Student: The target is an Asp23/Gls24 family envelope stress response protein from a Dermatophilaceae bacterium, possibly a single domain of it: MTRELPSAETVDVIRAAVLGVPGVAGLHAGAYGEAATHFPGRSVPGVQVRPEGASVHLVLAWGAPAEATASEVRAVVSRITDRPVDVVIEDVAGPAGPMMGEDSGP

The starting nanobody, numbered sequentially along its chain, is: QVQLQESGGGLVQPGGSLRLSCAASGSIFEIFMMGWYRQVPGKERELVATINDGGTTVFADSARGRFTISRGNAKNTVYLQMNNLKPEDTAVYYCWSLPNSSSGRLTWGQGTQVTVSS

Modelled complex:
Amino acid sequence: MTRELPSAETVDVIRAAVLGVPGVAGLHAGAYGEAATHFPGRSVPGVQVRPEGASVHLVLAWGAPAEATASEVRAVVSRITDRPVDVVIEDVAGPAGPMMGEDSGP
Amino acid sequence: QVQLQESGGGLVQPGGSLRLSCAASGSIFEIFMMGWYRQVPGKERELVATINDGGTTVFADSARGRFTISRGNAKNTVYLQMNNLKPEDTAVYYCWSLPNSSSGRLTWGQGTQVTVSS
Repeated sequence: MTRELPSAETVDVIRAAVLGVPGVAGLHAGAYGEAATHFPGRSVPGVQVRPEGASVHLVLAWGAPAEATASEVRAVVSRITDRPVDVVIEDVAGPAGPMMGEDSGP
Repeated sequence: QVQLQESGGGLVQPGGSLRLSCAASGSIFEIFMMGWYRQVPGKERELVATINDGGTTVFADSARGRFTISRGNAKNTVYLQMNNLKPEDTAVYYCWSLPNSSSGRLTWGQGTQVTVSS
């Protein structure tokens, strides 16, 4: 019997996979926080999983190749979900960048 | 098809430590990610920790600072070191893996019980 992760775990696994891709400096919730998944007591910026598709909104690392990074993110997320995957680069980190590869804690 | 075998669970007093192990077999692909999640009775499942093939780790807030995750040299084994255990850490801990292939699927094991009780 094949087990599937619940939706919440799927979002968490996608986040972890994306943060491991070279060239990704972080995830981005969109200008108004619209690109995030909200759970009781926490949120996951930049990852949404809907019946019609999954989306990832990311911050590109300084100097990283945009198209190659987005392509690898799409490929990685496609291993986790059968849904179509959309990748959006929302911003580019500066040379000193924000906290790399992880959301701030509570 | 990948088979996962967890081990290392058991009964431990508060403040104690346990090390969980998980070995993946049957995969013809390199494993991209491995990790642990847990089911606390009466609560939602929680992703505890992940590690990818490059060594990048991600932890749940409840585990950060107390747990560490590592992979064995062959990258088909994952370990979860659990320190300063508390009664609320009592759960069944499941290993999971994701192969580095578009034809591979996310799989998970049968679980190992961790009980923290005075």

Tutor: All structures and binding effects here are model predictions, and experiments might show something different.

Student: With G54Y and T56I in the binder's CDR2, is binding tightened or loosened?

Tutor: Seemingly neither, in the prediction, so the starting design remains the parent. There, G54 has no lasting contact and T56 rests against target G20. Both swaps add bulk, but the candidate's placement is too uncertain to say what they touch.

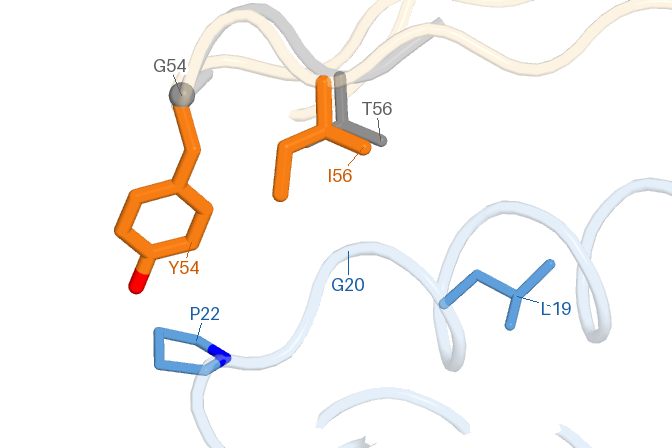
G54Y and T56I near target L19, G20 and P22, with old side chains gray, new ones orange and target residues blue. In every panel, a dashed line is a polar contact in that particular model; some don't hold up in repeat predictions, and the text doesn't count them.

Student: Do L98F and L106R in CDR3 improve complementarity?

Tutor: No, predicted binding worsens. The parent's L98 lies against target R79 and I80, and its L106 against target L5. A rigid ring or a new charge may disturb these contacts, though the candidate has no reliable pose to show it.

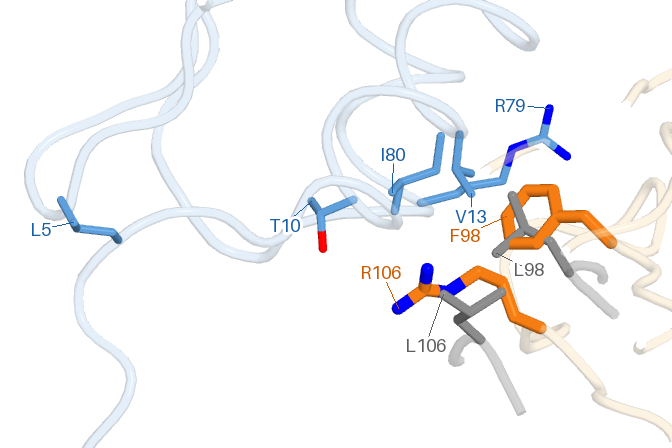
L98F and L106R beside target L5, V13, R79 and I80.

Student: Give a verdict on N52S with T56I: tighter, looser or the same?

Tutor: Tighter, as modelled, making this the parent. Serine only grazes target G20, as asparagine does, and isoleucine keeps threonine's contact with that glycine. Binder R105 gains packing against target R79, but the local contacts explain little.

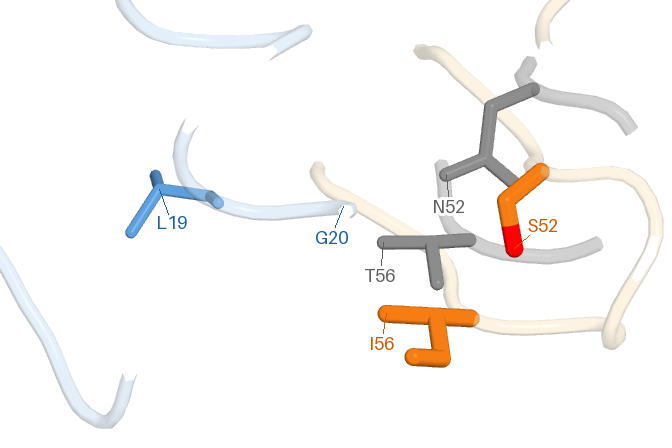
N52S and T56I near target L19 and G20.

Student: How would M33I and S52N change engagement?

Tutor: They weaken predicted engagement. In the parent, CDR1's M33 covers A16 and A17 on a target helix, and S52 brushes target G20. Branched isoleucine may fit those alanines less well than flexible methionine, but the pose is uncertain and position 52 changes too.

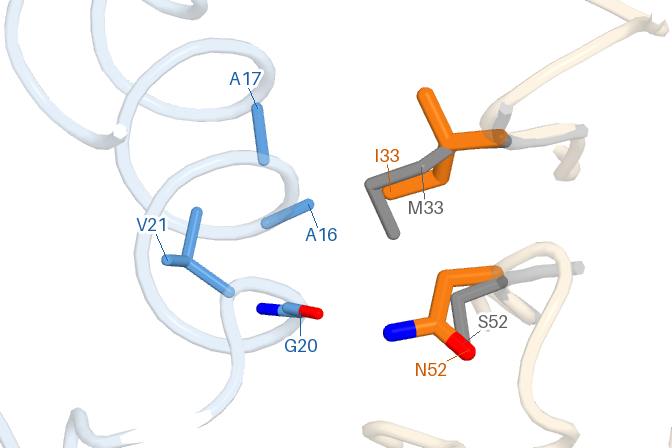
M33I and S52N near target A16, A17 and G20, with the variant laid onto the earlier design's pose.

Student: Does the candidate with F32Y and M33I retain less affinity than the parent?

Tutor: Yes, it is predicted to retain less. The parent's F32, also in CDR1, sits against target G20, V21 and V76, a nonpolar patch where a hydroxyl could be awkward. Without a dependable pose, and with M33I present again, the blame stays shared.

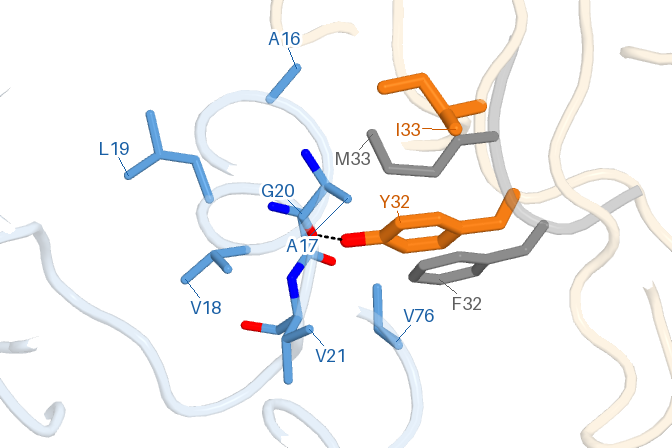
F32Y and M33I beside target A16, A17, G20, V21 and V76.

Student: With I56H in CDR2 and S102W in CDR3, is binding tightened or loosened?

Tutor: Neither, by the look of the model, so the parent stays. Histidine keeps the contact with target G20 and adds a hydrogen bond to its backbone. Tryptophan skims target I80, T81 and D82, where serine skims target R79. The binder shifts, and gains by its F32 and M33 may offset losses by its R45, L98 and P99.

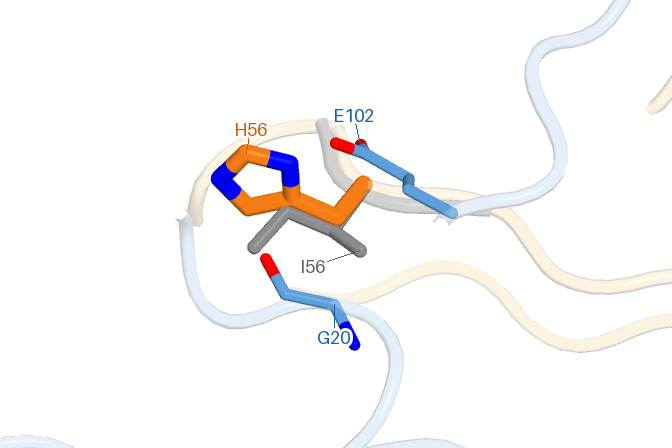
I56H near target G20 and E102, with the old binder laid onto the new pose.

Student: Do G54Y and V58Q, both in CDR2, improve complementarity?

Tutor: Yes, computed binding improves, and both carry forward. Tyrosine reaches P22 in a target loop, where glycine holds nothing; aromatic rings often pair well with proline. Glutamine keeps valine's contact with target L19 and extends to A16. Binder S52 also gains a hydrogen bond to target G20's backbone.

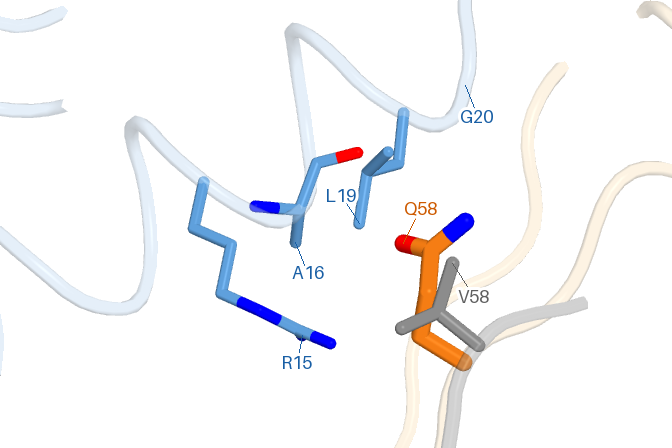
V58Q beside target R15, A16, L19 and G20.

Student: What is the verdict on Y54N with N100D?

Tutor: Predicted tighter, so this becomes the parent. Binder position 54 loses target P22. In CDR3, however, N100's faint contact with target E72 and R79 gives way to a salt bridge from D100 to R79, which plausibly outweighs that loss. The pose shifts, bringing binder F32 toward target R79 and I80.

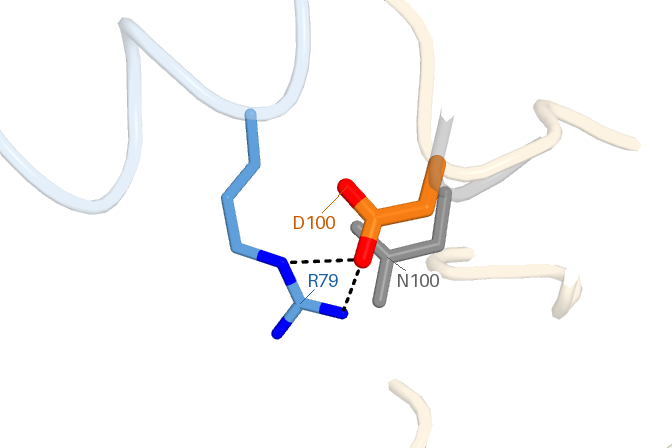
N100D beside target R79, with the old binder laid onto the new pose.

Student: How would M33I and N54Y change engagement?

Tutor: They greatly weaken it in the prediction. The parent's M33 touches target V13 and A17, while its N54 has no steady partner. The candidate cannot be placed reliably. M33I has accompanied a decline with each partner so far, which makes it the likelier culprit.

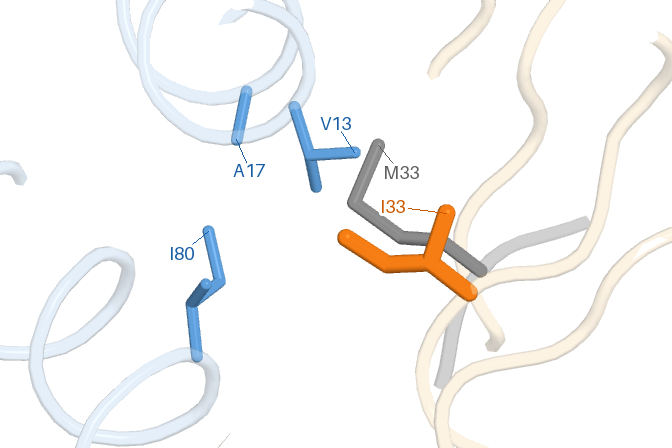
M33I near target V13, A17 and I80.

Student: Does N54Y with S102P retain less affinity than the parent?

Tutor: Yes, far less is expected. Tyrosine regains target P22 and hydrogen-bonds to target E72. But the parent's S102 makes a backbone hydrogen bond with target D82, whereas proline merely brushes target R79. Proline has no backbone NH and restricts the loop, which may explain why the pose moves and binder G104 loses its bond to target T10.

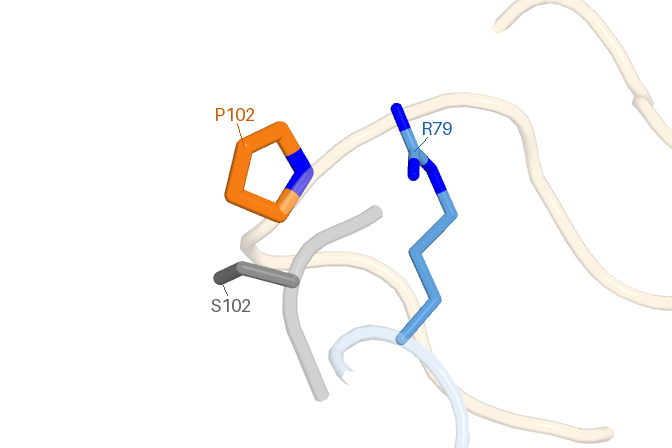
S102P near target R79, with the old binder laid onto the new pose.

Student: With M33W and CDR2's T50I, is binding tightened or loosened?

Tutor: Loosened, going by the model. Tryptophan keeps target A17 but trades V13 for I80, and isoleucine adds target A17 to threonine's contact with A16. The contacts don't explain the decline, although two larger side chains might crowd this helix face.

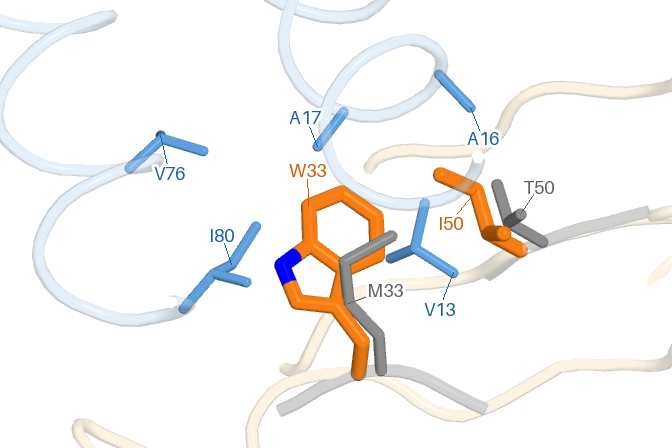
M33W and T50I against target V13, A16, A17 and I80.

Student: Do N54Y and D100R improve complementarity?

Tutor: Yes, modelled binding improves, giving a new parent. Reversing the charge at binder position 100 moves its salt bridge from target R79 to E72. The previously unengaged position 54 now meets target P22 and hydrogen-bonds to E72, and binder F32 shifts onto target A17, G20 and V21. Since N54Y also appears in declines from the same parent, its value seems to depend on the accompanying swap.

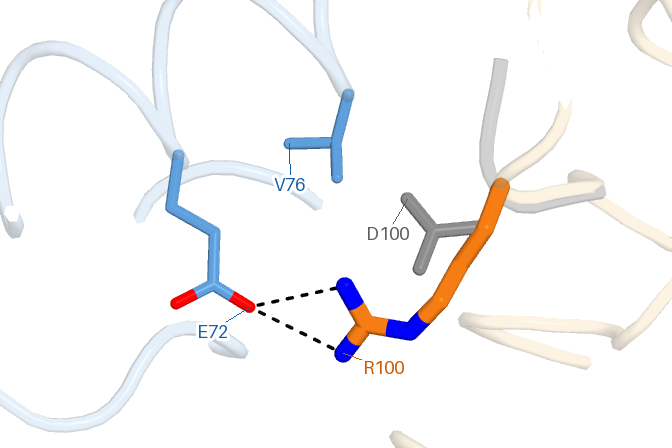
D100R near target E72 and V76, with the old binder laid onto the new pose.

Student: Tighter, looser or the same with F32P and L106M?

Tutor: Much looser, the model suggests. Binder F32 spans target A17, G20, V21 and V76, while proline touches only R79. Methionine keeps target V13 and adds E9 and T10, but lacks L106's backbone bond with target R79. The binder docks differently, perhaps because it has lost an aromatic anchor.

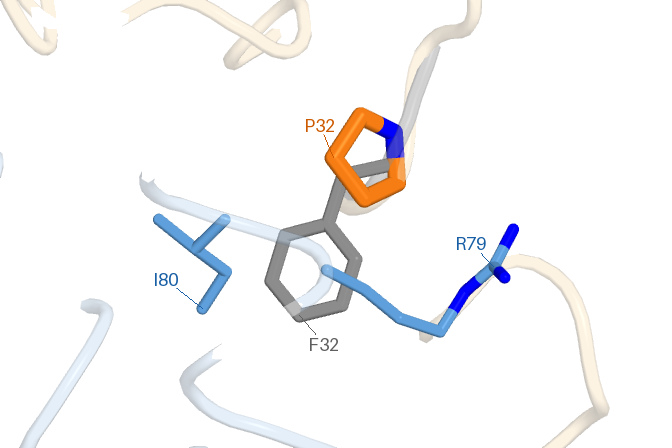
F32P near target R79 and I80, with the old binder laid onto the new pose.

Student: How would L98F and R105M in CDR3 change engagement?

Tutor: They sharply weaken computed engagement. Phenylalanine keeps target R79 and I80 and adds A17. Methionine holds nothing steadily, giving up R105's packing against target R79 and salt bridge with D82. Binder L106 loses its backbone bond too. Both L98F candidates decline, so the ring may be too bulky here.

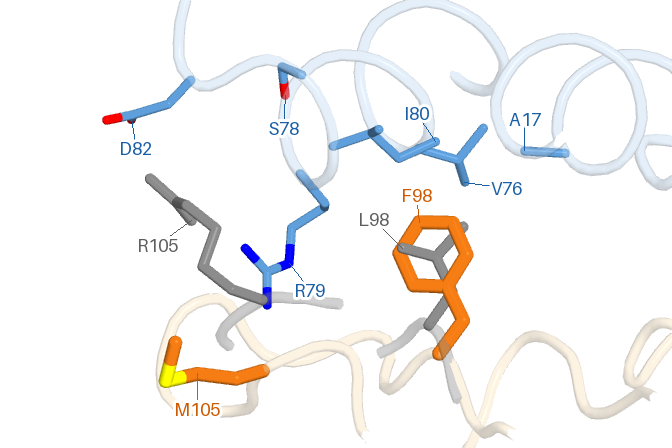
L98F and R105M beside target A17, R79, I80 and D82.

Student: Does P99Y with R100A retain less affinity than the parent?

Tutor: Yes, much less in the prediction. Alanine touches target R79 but cannot replace the salt bridge to E72. Tyrosine finds no stable partner, whereas P99 grazes target R79 and may help shape CDR3. The pose shifts, and binder F32 loses target G20 and V21.

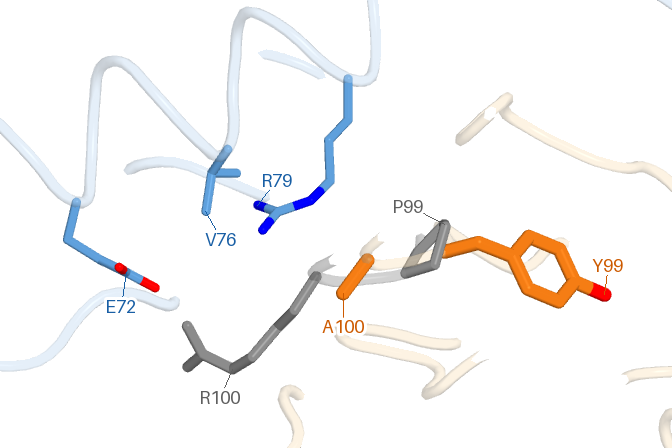
P99Y and R100A near target E72, V76 and R79.

Student: With F32L and CDR2's T57N, is binding tightened or loosened?

Tutor: Loosened, by the look of the prediction. Leucine only grazes target V76, leaving the rest of phenylalanine's patch, and neither residue at binder position 57 makes steady contact. Binder S52 loses target G20. New framework contacts with target D12 and R42 apparently don't compensate.

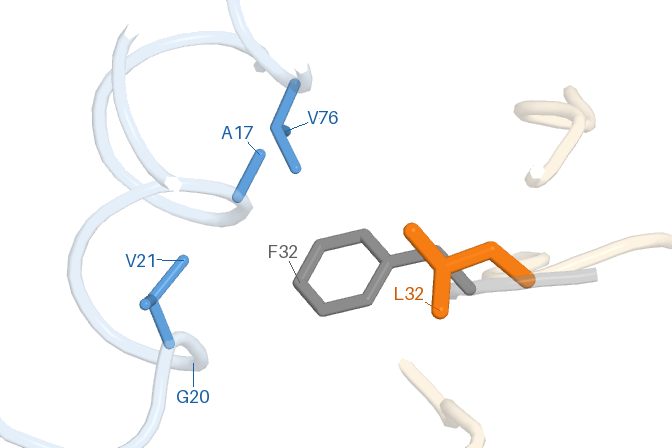
F32L beside target A17, G20, V21 and V76.

Student: Do F32I and CDR2's G55A improve complementarity?

Tutor: No, predicted binding worsens greatly. Isoleucine reaches target V76 and R79 but leaves A17, G20 and V21, so hydrophobicity alone seems insufficient. Neither residue at binder position 55 holds the target, though replacing glycine could strain the turn.

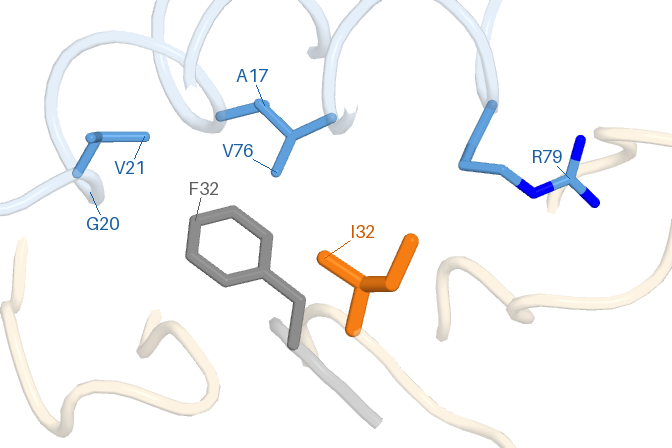
F32I near target A17, G20, V21, V76 and R79.

Student: What is the verdict on L98I with R105L?

Tutor: Tighter in the model, and this becomes the parent. Isoleucine keeps target R79 and I80 and adds V13. Leucine gives up the salt bridge but lies against both R79 and D82 of the target, so close packing can apparently stand in for charge here. Framework Y37 also gains a hydrogen bond to target D12. Neither swap earns the credit alone.

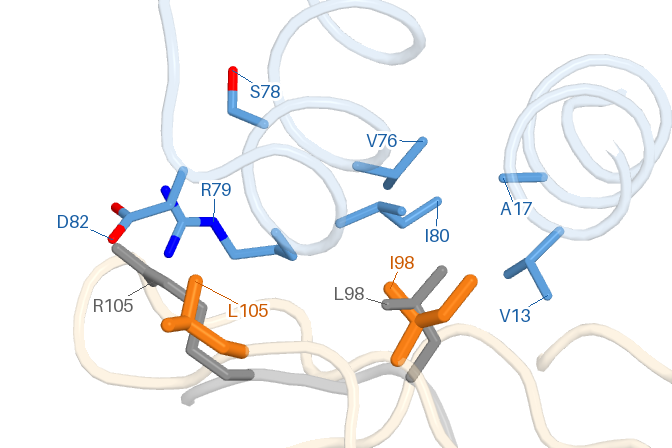
L98I and R105L beside target V13, R79, I80 and D82.

Student: How would Q58K and CDR3's G104Y change engagement?

Tutor: They weaken it greatly, as computed. The parent's Q58 touches target A16 and L19 and hydrogen-bonds to A16's backbone; lysine abandons both for target P106. Tyrosine keeps glycine's backbone bond to target R79 but adds no contact. Framework links to target E9 and D12 also disappear, which may contribute.

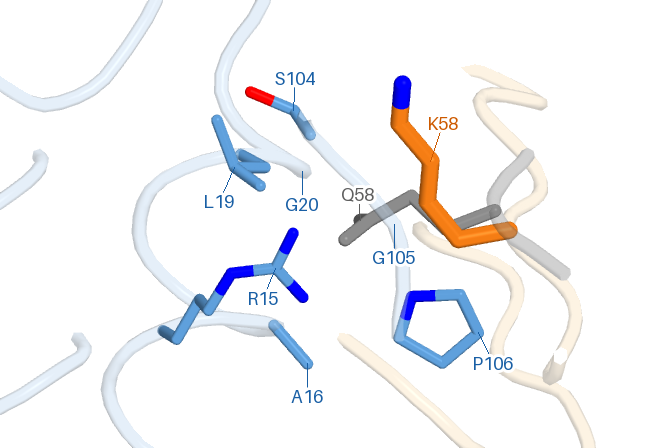
Q58K near target A16, L19 and P106.

Student: Which design comes out best overall?

Tutor: The L98I and R105L candidate, predicted to bind far better than the start, with a confidently modelled interface. It carries N52S, G54Y, T56I, V58Q, L98I, N100R and R105L: QVQLQESGGGLVQPGGSLRLSCAASGSIFEIFMMGWYRQVPGKERELVATISDYGITQFADSARGRFTISRGNAKNTVYLQMNNLKPEDTAVYYCWSIPRSSSGLLTWGQGTQVTVSS

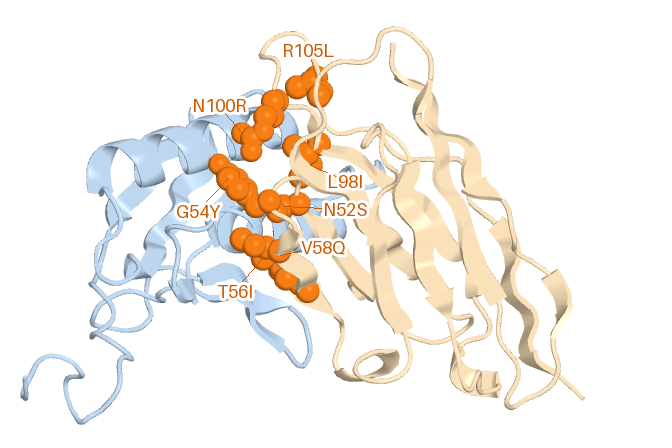
The whole final complex, with the target pale blue, the binder pale orange and side chains that differ from the start as orange spheres.

Student: So what does this target want from a binder?

Tutor: The predictions favor nonpolar cover for its helices, edged with polar contacts. In CDR1, that means phenylalanine at 32 over target A17, G20, V21 and V76, and flexible methionine at 33 over target A16 and A17. In CDR2, they favor small S52 and polar Q58 bonding to the target's backbone, I56 against target G20 and P22, and Y54 meeting target P22 and E72 alongside positively charged R100.

In CDR3, aliphatic I98, L105 and L106 suit the surface formed by target V13, R79, I80 and D82, while the loop's backbone bonds to R79. Framework Y37 and R45 supply polar partners for target D12 and E9.

The predictions argue against replacing binder F32 or M33, putting a ring at 98 or proline at 102, and giving up the contacts of Q58 or R100 with nothing in return. Because the swaps come in pairs, each of these single-position preferences is an inference.